# Replacing residues in a nanobody against Aquaporin Z

The target was Aquaporin Z from Streptococcus.

Target sequence: MKEFLMEKIQTSQPYTNAELAWLLENIGHPVPAIRDELVYASFCHIFLEGLVTREQAQSLLQFSQETSPLSLESSTLK

Starting nanobody: QVQLVESGGGLVQAGGSLRLSCAASGRTDSIIMMGWFRQAPGKEREIVGAIMWNLGFPYYADSVRGRVTISRDYAQNTVYLQMNSLKPEDTAVYYCAALTVDGDYGITRPDNYAYWGQGTQVTVSS

The predicted pose of the binder on its target:
Amino acid sequence: MKEFLMEKIQTSQPYTNAELAWLLENIGHPVPAIRDELVYASFCHIFLEGLVTREQAQSLLQFSQETSPLSLESSTLK
Amino acid sequence: QVQLVESGGGLVQAGGSLRLSCAASGRTDSIIMMGWFRQAPGKEREIVGAIMWNLGFPYYADSVRGRVTISRDYAQNTVYLQMNSLKPEDTAVYYCAALTVDGDYGITRPDNYAYWGQGTQVTVSS
């Protein structure tokens, strides 16, 4: 998954639900190459080029909606 | 149905700092991205940066990278633009904008943002 997603940043291919789930699960990964160069860079790529469906965008809206404002203020958001 | 109100603009000397705020109200549950744009006299609006509202991931245009920080207060529905090391070239009206789930998702295009604030003037003197 990691090597495939690293290459995908160089393309304009749409992302699958499994690929997005993997990226979301790896927010805050302790390895900078994964956290910053893969996960952060992938989300930047996605939104620079609009590489999500409306259904995927709706799923992203729900991802941290139930993280309480208290938890977000404590920097537990990954 | 989203209202955006910018504040924090003003006059600052080169090398100085400013913090802009944008408070969002109304039906904010559809917001995917909050973006900051600027428009200098005689130029088109250009992106300064944006933040993925729910994930907190910022994007910065190359012209400002390293000099600005975008953050959000999720509980207050407010996004901030902290600008440091300001240059006269940063002089512009700064706009907050919201990109919602119902639109298109490319973050650098002003046309993809459905809601806009009135703008706040930033003037950087030499």

All structures and binding effects here were predicted by a model, and experiments might show something different.

## Mutant 1: Gly106Arg

The nanobody's Gly106, in CDR3, only grazed target Phe47, Leu48 and Gly50. Versus the starting design, Gly106Arg was predicted to bind better, and it became the current lead.

Arginine packed against target Glu49, while binder Asp102 gained a salt bridge to target Arg54 and binder Tyr105 reached target Phe47. A long, positive side chain probably suited this acidic neighbor.

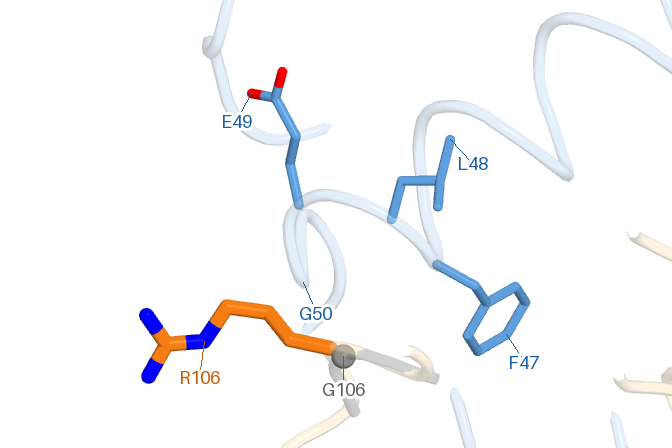
Gly106Arg beside target Phe47, Leu48, Glu49 and Gly50, with the old residue gray, the new one orange and the target blue. Throughout, dashed lines are the polar contacts of just the one model drawn; the description keeps to bonds found in a majority of the models.

## Mutant 2: Ser30Tyr, Phe57Asp, Tyr105Arg, Arg106Glu

Ser30 in CDR1 brushed target Leu61, and Phe57 in CDR2 lay against target Ile27, Tyr40 and Phe43. Tyr105 contacted target Phe47, Val52, Arg54 and Ala57, and Arg106 met target Glu49. Against the current lead, this mutant lost heavily on predicted binding.

No reliable complex emerged. Charges on hydrophobic surfaces, or repulsion from target Arg54 and Glu49, may have been responsible.

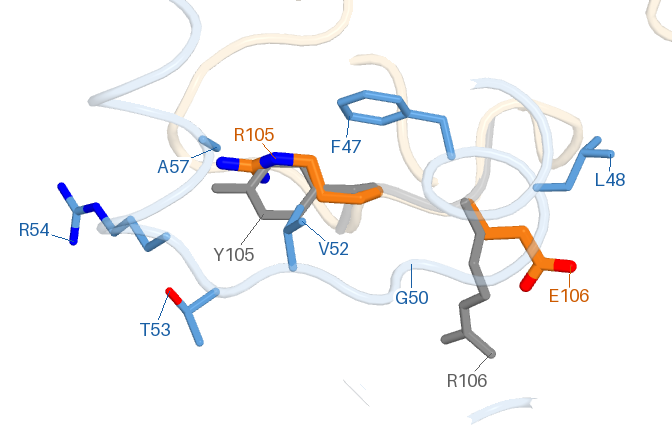
Tyr105Arg and Arg106Glu, laid onto the earlier pose near target Phe47, Val52, Arg54 and Ala57.

## Mutant 3: Ser30Leu, Phe57Met

Ser30 skimmed target Leu61, while Phe57 covered target Ile27, Tyr40 and Phe43. The replacements were predicted to leave complex formation about unaffected and were not kept.

Leu30 remained peripheral. Met57 held target Ile27 and Phe43 but lost Tyr40, and binder Leu55 gained target Leu24. Methionine's flexible, hydrophobic chain may have partly substituted for the ring.

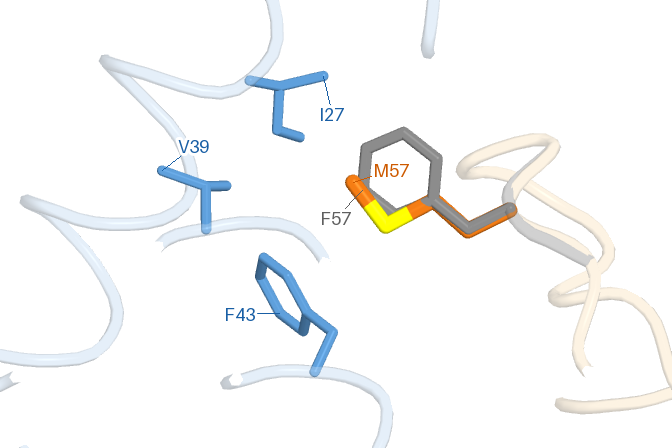
Phe57Met near target Ile27, Val39 and Phe43, with the old binder laid onto the new pose.

## Mutant 4: Phe57Leu, Tyr59Ser, Asp102Gly, Ile107Leu

Phe57 sat on the target's Tyr40 patch, Tyr59 touched target Leu48, and Asp102 paired with target Arg54. Ile107 contacted target Phe47 and Leu48, sharing a backbone hydrogen bond with the former. Versus the current lead, the mutant was predicted to bind far worse.

It could not be placed with confidence, perhaps because several anchors were disturbed together.

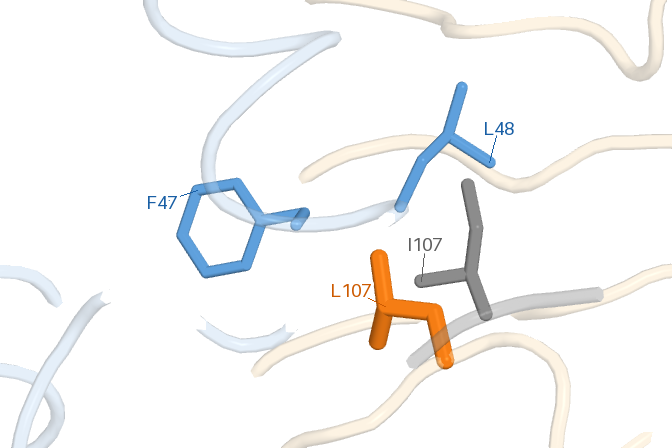
Ile107Leu beside target Phe47 and Leu48.

## Mutant 5: Asp29Asn, Ser30Gly, Ile31Tyr, Met52Trp

The three CDR1 residues lightly touched target Leu61, while Met52 in CDR2 rested on target Phe43, Cys44 and Phe47. Against the current lead, the combination lost on predicted binding.

Trp52 traded target Cys44 for Leu60, the replaced CDR1 positions stayed marginal, and binder Val101 gained a backbone hydrogen bond to target Arg54. Tryptophan may have fitted less well than flexible methionine, but its effect was not isolated.

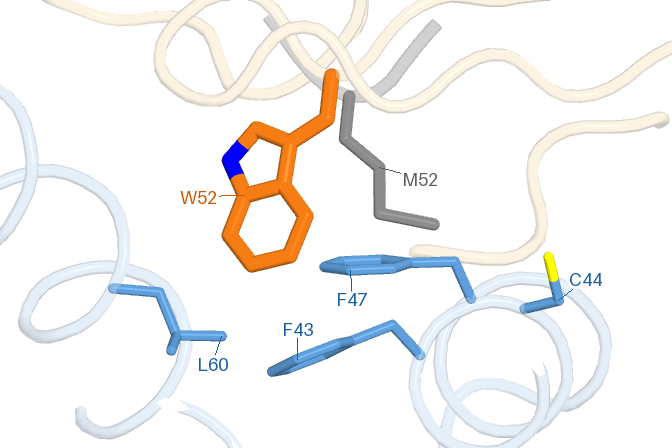
Met52Trp among target Phe43, Cys44, Phe47 and Leu60.

## Mutant 6: Asp29Phe, Met52Asn

Asp29 hardly reached target Leu61, whereas Met52 nestled against target Phe43, Cys44 and Phe47. The pair was predicted to strongly disfavor complex formation.

No dependable arrangement was found. Polar asparagine plausibly lacked hydrogen-bond partners on that hydrophobic surface, though Phe29 could also have contributed.

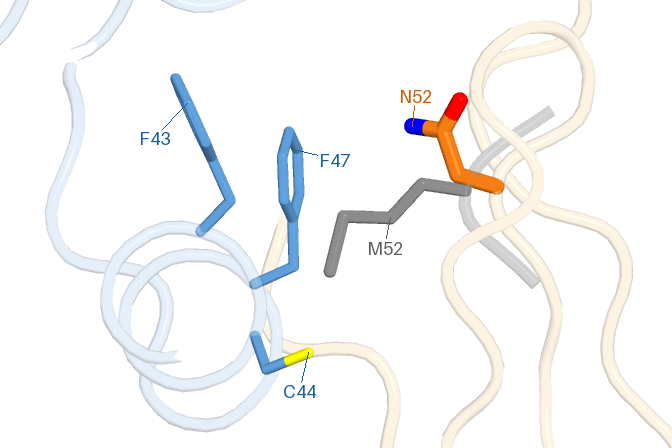
Met52Asn beside target Phe43, Cys44 and Phe47.

## Mutant 7: Phe57Asn, Val101Gly

Phe57 contacted target Ile27, Tyr40 and Phe43, and Val101 in CDR3 contacted target Ala57, Gln58 and Leu61. Versus the current lead, the mutant was expected to bind far worse.

Its position on the target was uncertain. Removing hydrophobic packing from two loops at once was a likely cause.

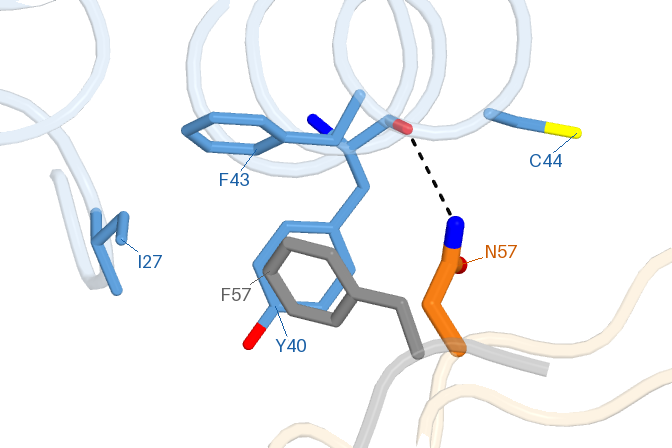
Phe57Asn near target Ile27, Tyr40, Phe43 and Cys44.

## Mutant 8: Ser30Asn, Met33Phe, Pro58Ala, Asp102Glu

In CDR1, Ser30 grazed target Leu61 and Met33 grazed target Phe47. Pro58's backbone hydrogen-bonded to target Tyr40, and Asp102 formed a salt bridge with target Arg54. Against the current lead, this mutant won on predicted binding, and all four replacements were carried forward.

Phe33 now packed against target Phe47, while the other three kept their roles. The pose shifted: binder Phe57 exchanged target Ile27 for Cys44, binder Ile32 lost target Phe47, and binder Met52 lost target Phe43. The new aromatic contact may have helped, though no single replacement could be credited.

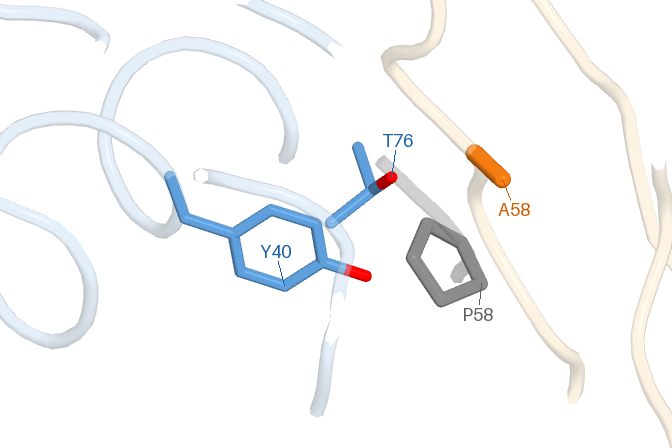
Pro58Ala near target Tyr40 and Thr76.

## Mutant 9: Asn54Ala

Asn54 in CDR2 leaned on target Leu61 and Ser64. Asn54Ala was predicted to leave complex formation essentially unchanged, and the lead retained asparagine.

Alanine only brushed target Leu60 and Ser64, suggesting that the amide's contacts added little.

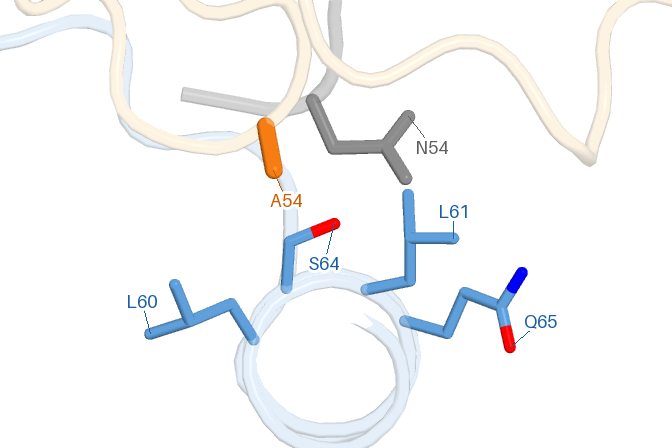
Asn54Ala beside target Leu60, Leu61, Ser64 and Gln65.

## Mutant 10: Phe57Val

Phe57 now spanned target Tyr40, Phe43, Cys44 and Leu72. Versus the current lead, Phe57Val was predicted to bind worse.

Valine retained only target Tyr40. This isolated replacement suggested that the position needed reach as well as hydrophobicity, consistent with the tolerance of methionine earlier.

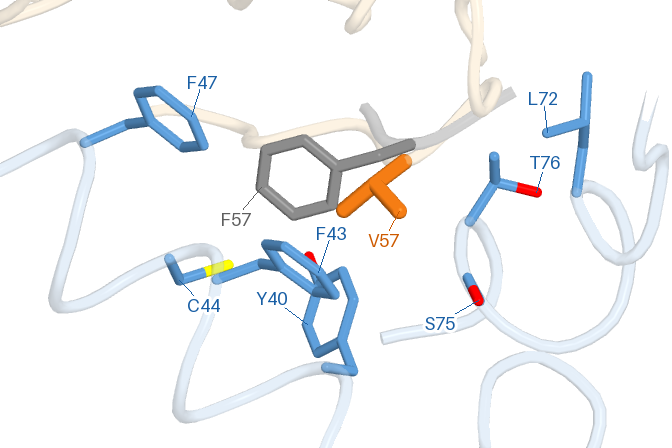
Phe57Val near target Tyr40, Phe43, Cys44 and Leu72.

## Mutant 11: Leu55Phe, Ala58Phe, Tyr105Phe, Thr108Gly

Leu55 skimmed target Leu72, Ala58's backbone bonded to target Tyr40, and Thr108 skimmed target Leu48. Tyr105 lay across target Phe47, Val52, Arg54 and Ala57. Against the current lead, the set lost on computed binding.

Phe55 spread over target Leu24, Ile27, Phe43, Ser64 and Leu72, but Phe105 lost target Phe47 and Val52, and binder Val101 lost its packing with target Ala57. Those CDR3 losses may have outweighed the gains.

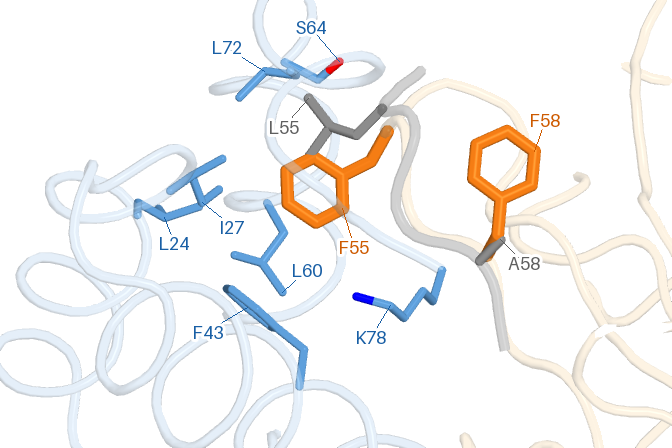
Leu55Phe and Ala58Phe, with target Leu24, Ile27, Phe43, Ser64 and Leu72.

## Mutant 12: Asn30Ser, Phe33Met, Glu102Asp, Arg106Gly

These replacements restored the starting sequence except for Ala58. Asn30 had brushed target Leu61, while Phe33, Glu102 and Arg106 had engaged target Phe47, Arg54 and Glu49, respectively. The reversal was predicted to sharply disfavor complex formation.

In a shifted pose, Met33 still met target Phe47 and Asp102 kept the salt bridge, but Gly106 lost target Glu49. This agreed with the first mutant's support for arginine and suggested that Ala58 alone could not sustain the gains.

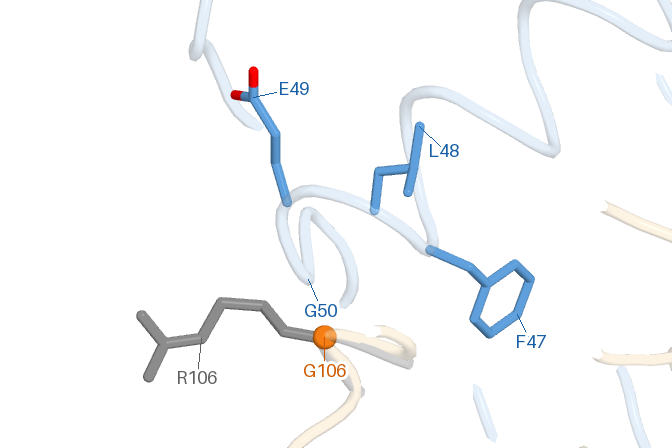
Arg106Gly beside target Phe47, Leu48, Glu49 and Gly50.

## Mutant 13: Asn54Ile, Arg106His

Asn54 touched target Leu61 and Ser64, and Arg106 lay against target Glu49. Versus the current lead, the pair was predicted to bind far worse.

Ile54 only grazed target Leu61. His106 contacted target Glu49 and Gly50 and hydrogen-bonded to the Glu49 backbone. These contacts did not explain so large a drop; the loss of arginine's charge or isoleucine's branched shape might have mattered.

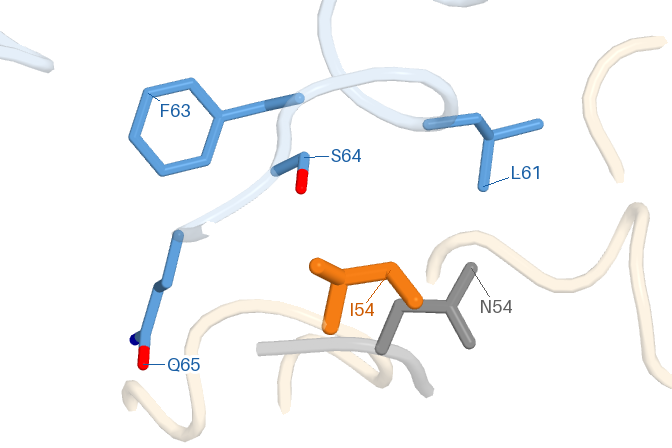
Asn54Ile near target Leu61, Phe63, Ser64 and Gln65.

## Mutant 14: Phe57Tyr, Tyr105Trp

Phe57 covered target Tyr40, Phe43, Cys44 and Leu72, and Tyr105 covered target Phe47, Val52, Arg54 and Ala57. Against the current lead, the mutant lost by a wide margin on predicted binding.

Tyr57 gave up target Cys44 and Leu72 for Ile27, while Trp105 swapped target Val52 for Thr53. Contact remained extensive and even grew elsewhere, leaving the cause unclear. A buried hydroxyl or an oversized ring may have carried a cost.

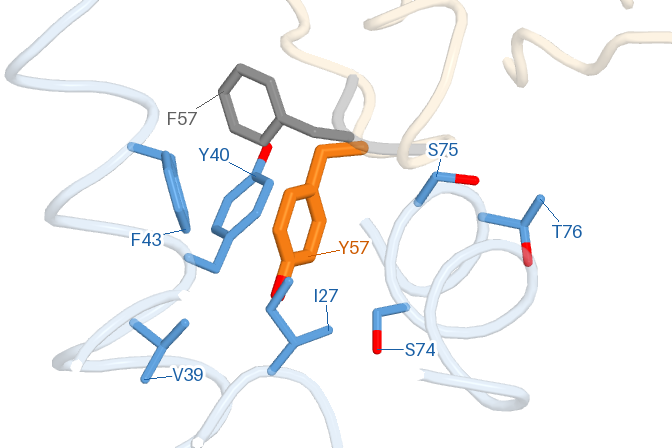
Phe57Tyr near target Ile27, Tyr40 and Phe43.

## Mutant 15: Leu55Phe, Gly56Tyr, Phe57Thr, Glu102Tyr

Leu55 and Gly56 lay loosely by target Leu72, Phe57 occupied the target's Tyr40 patch, and Glu102 paired with target Arg54. The replacements were predicted to disfavor complex formation.

The pose moved, with Phe55 on target Ile27, Phe63 and Ser64, and Tyr56 on target Pro69. Thr57 kept only target Tyr40, and Tyr102 made a backbone hydrogen bond to target Arg54 in place of the salt bridge. The added packing probably failed to offset these losses.

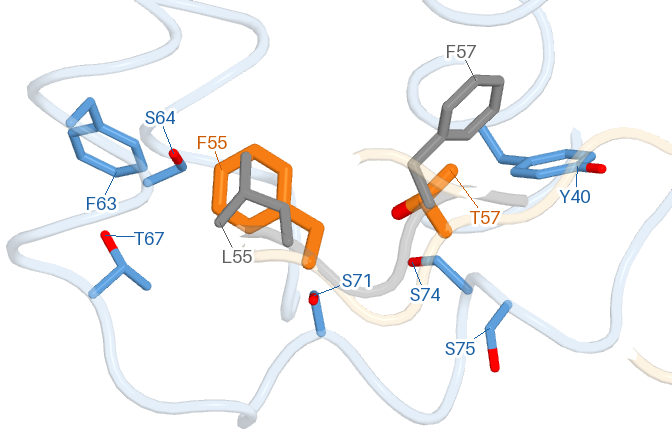
Leu55Phe and Phe57Thr near target Tyr40, Phe63 and Ser64.

## Mutant 16: Met52Phe, Ile107Pro

Both original residues rested on target Phe47, and Ile107 also shared a backbone hydrogen bond with it. Versus the current lead, this mutant was predicted to bind far worse.

Both new residues still touched target Phe47, but the hydrogen bond vanished and the pose shifted. Proline has no backbone NH to donate, making it a plausible cause, although Phe52 could not be excluded.

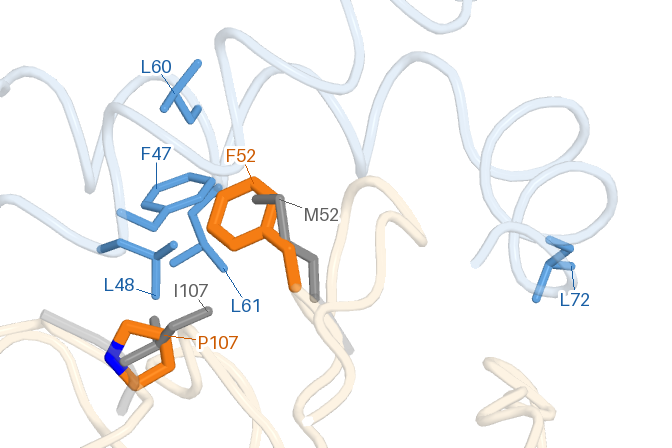
Met52Phe and Ile107Pro around target Phe47, Leu48 and Leu60.

## Mutant 17: Asp111Glu

Asp111 in CDR3 had no lasting contact with the target. Against the current lead, Asp111Glu roughly tied on predicted binding and was not adopted.

Glutamate also stayed off the target, as seemed reasonable for a same-charge replacement outside the interface.

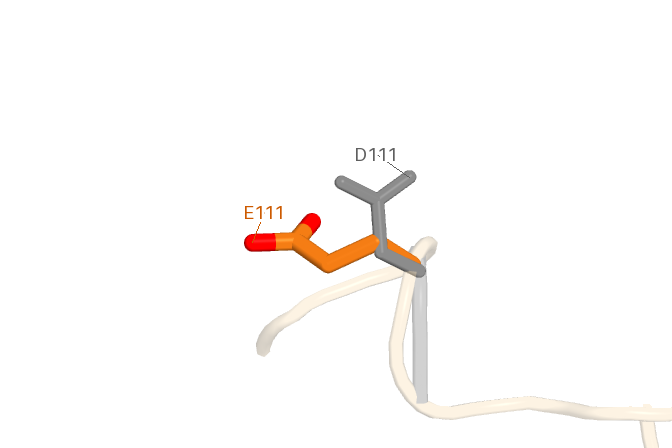
Asp111Glu, with no target residue close enough to draw.

## Mutant 18: Ile32Leu, Asp104Lys

Ile32 in CDR1 just reached target Ala57, and Asp104 in CDR3 had no stable target partner. The pair was predicted to favor complex formation and entered the current lead.

Leu32 packed against target Phe47, and binder Arg106 gained a hydrogen bond to the backbone of target Glu49. Leucine's shape may have improved the fit. Lys104 made no persistent contact, but could have acted through charge or loop conformation.

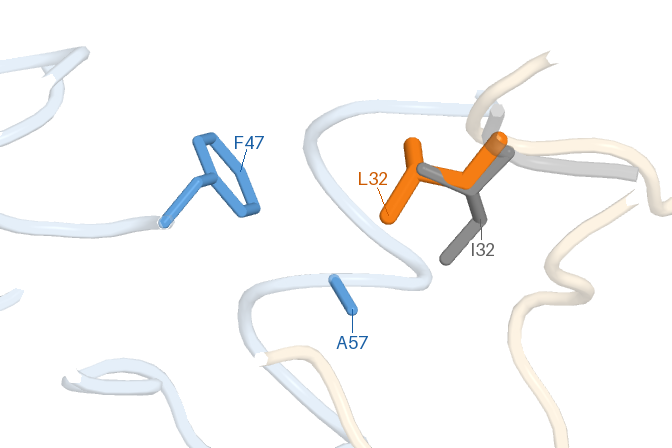
Ile32Leu beside target Phe47 and Ala57.

## The resulting design

Mutant 18 was the best overall and was predicted to bind far better than the start, with a confidently modelled interface. It carried Ser30Asn, Ile32Leu, Met33Phe, Pro58Ala, Asp102Glu, Asp104Lys and Gly106Arg.

Final sequence: QVQLVESGGGLVQAGGSLRLSCAASGRTDNILFMGWFRQAPGKEREIVGAIMWNLGFAYYADSVRGRVTISRDYAQNTVYLQMNSLKPEDTAVYYCAALTVEGKYRITRPDNYAYWGQGTQVTVSS

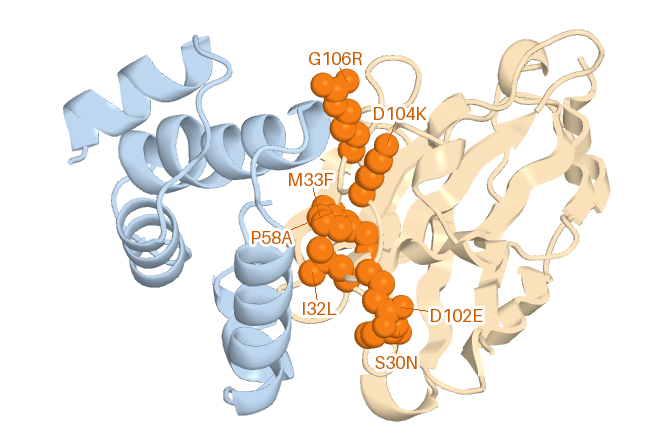
The whole final complex, with the target pale blue, the binder pale orange and side chains that differ from the start as orange spheres.

## What the predictions favored

The predictions favored surrounding target Phe47 with hydrophobic and aromatic side chains: binder Leu32, Phe33, Met52, Tyr105 and Ile107, the last also supplying a backbone hydrogen bond. Binder position 57 needed a long, nonpolar side chain to reach target Phe43, with phenylalanine retained and methionine tolerated in one pairing. Binder Val101 and Tyr59 extended the packing to target Leu61 and Leu48, respectively.

Complementary charges accompanied this core. Arginine at binder position 106, beside target Glu49, was the only gain shown in isolation, and every lead kept an acidic residue at 102 near target Arg54. Binder positions 54 and 111 tolerated alanine and glutamate, respectively.

The predictions argued against short or polar residues at binder position 57. With less certainty, because the replacements came in groups, they also argued against proline at 107 and against replacing Met52 or Tyr105. Larger rings and extra contacts were no guarantee of better predicted binding, especially when existing anchors were disturbed.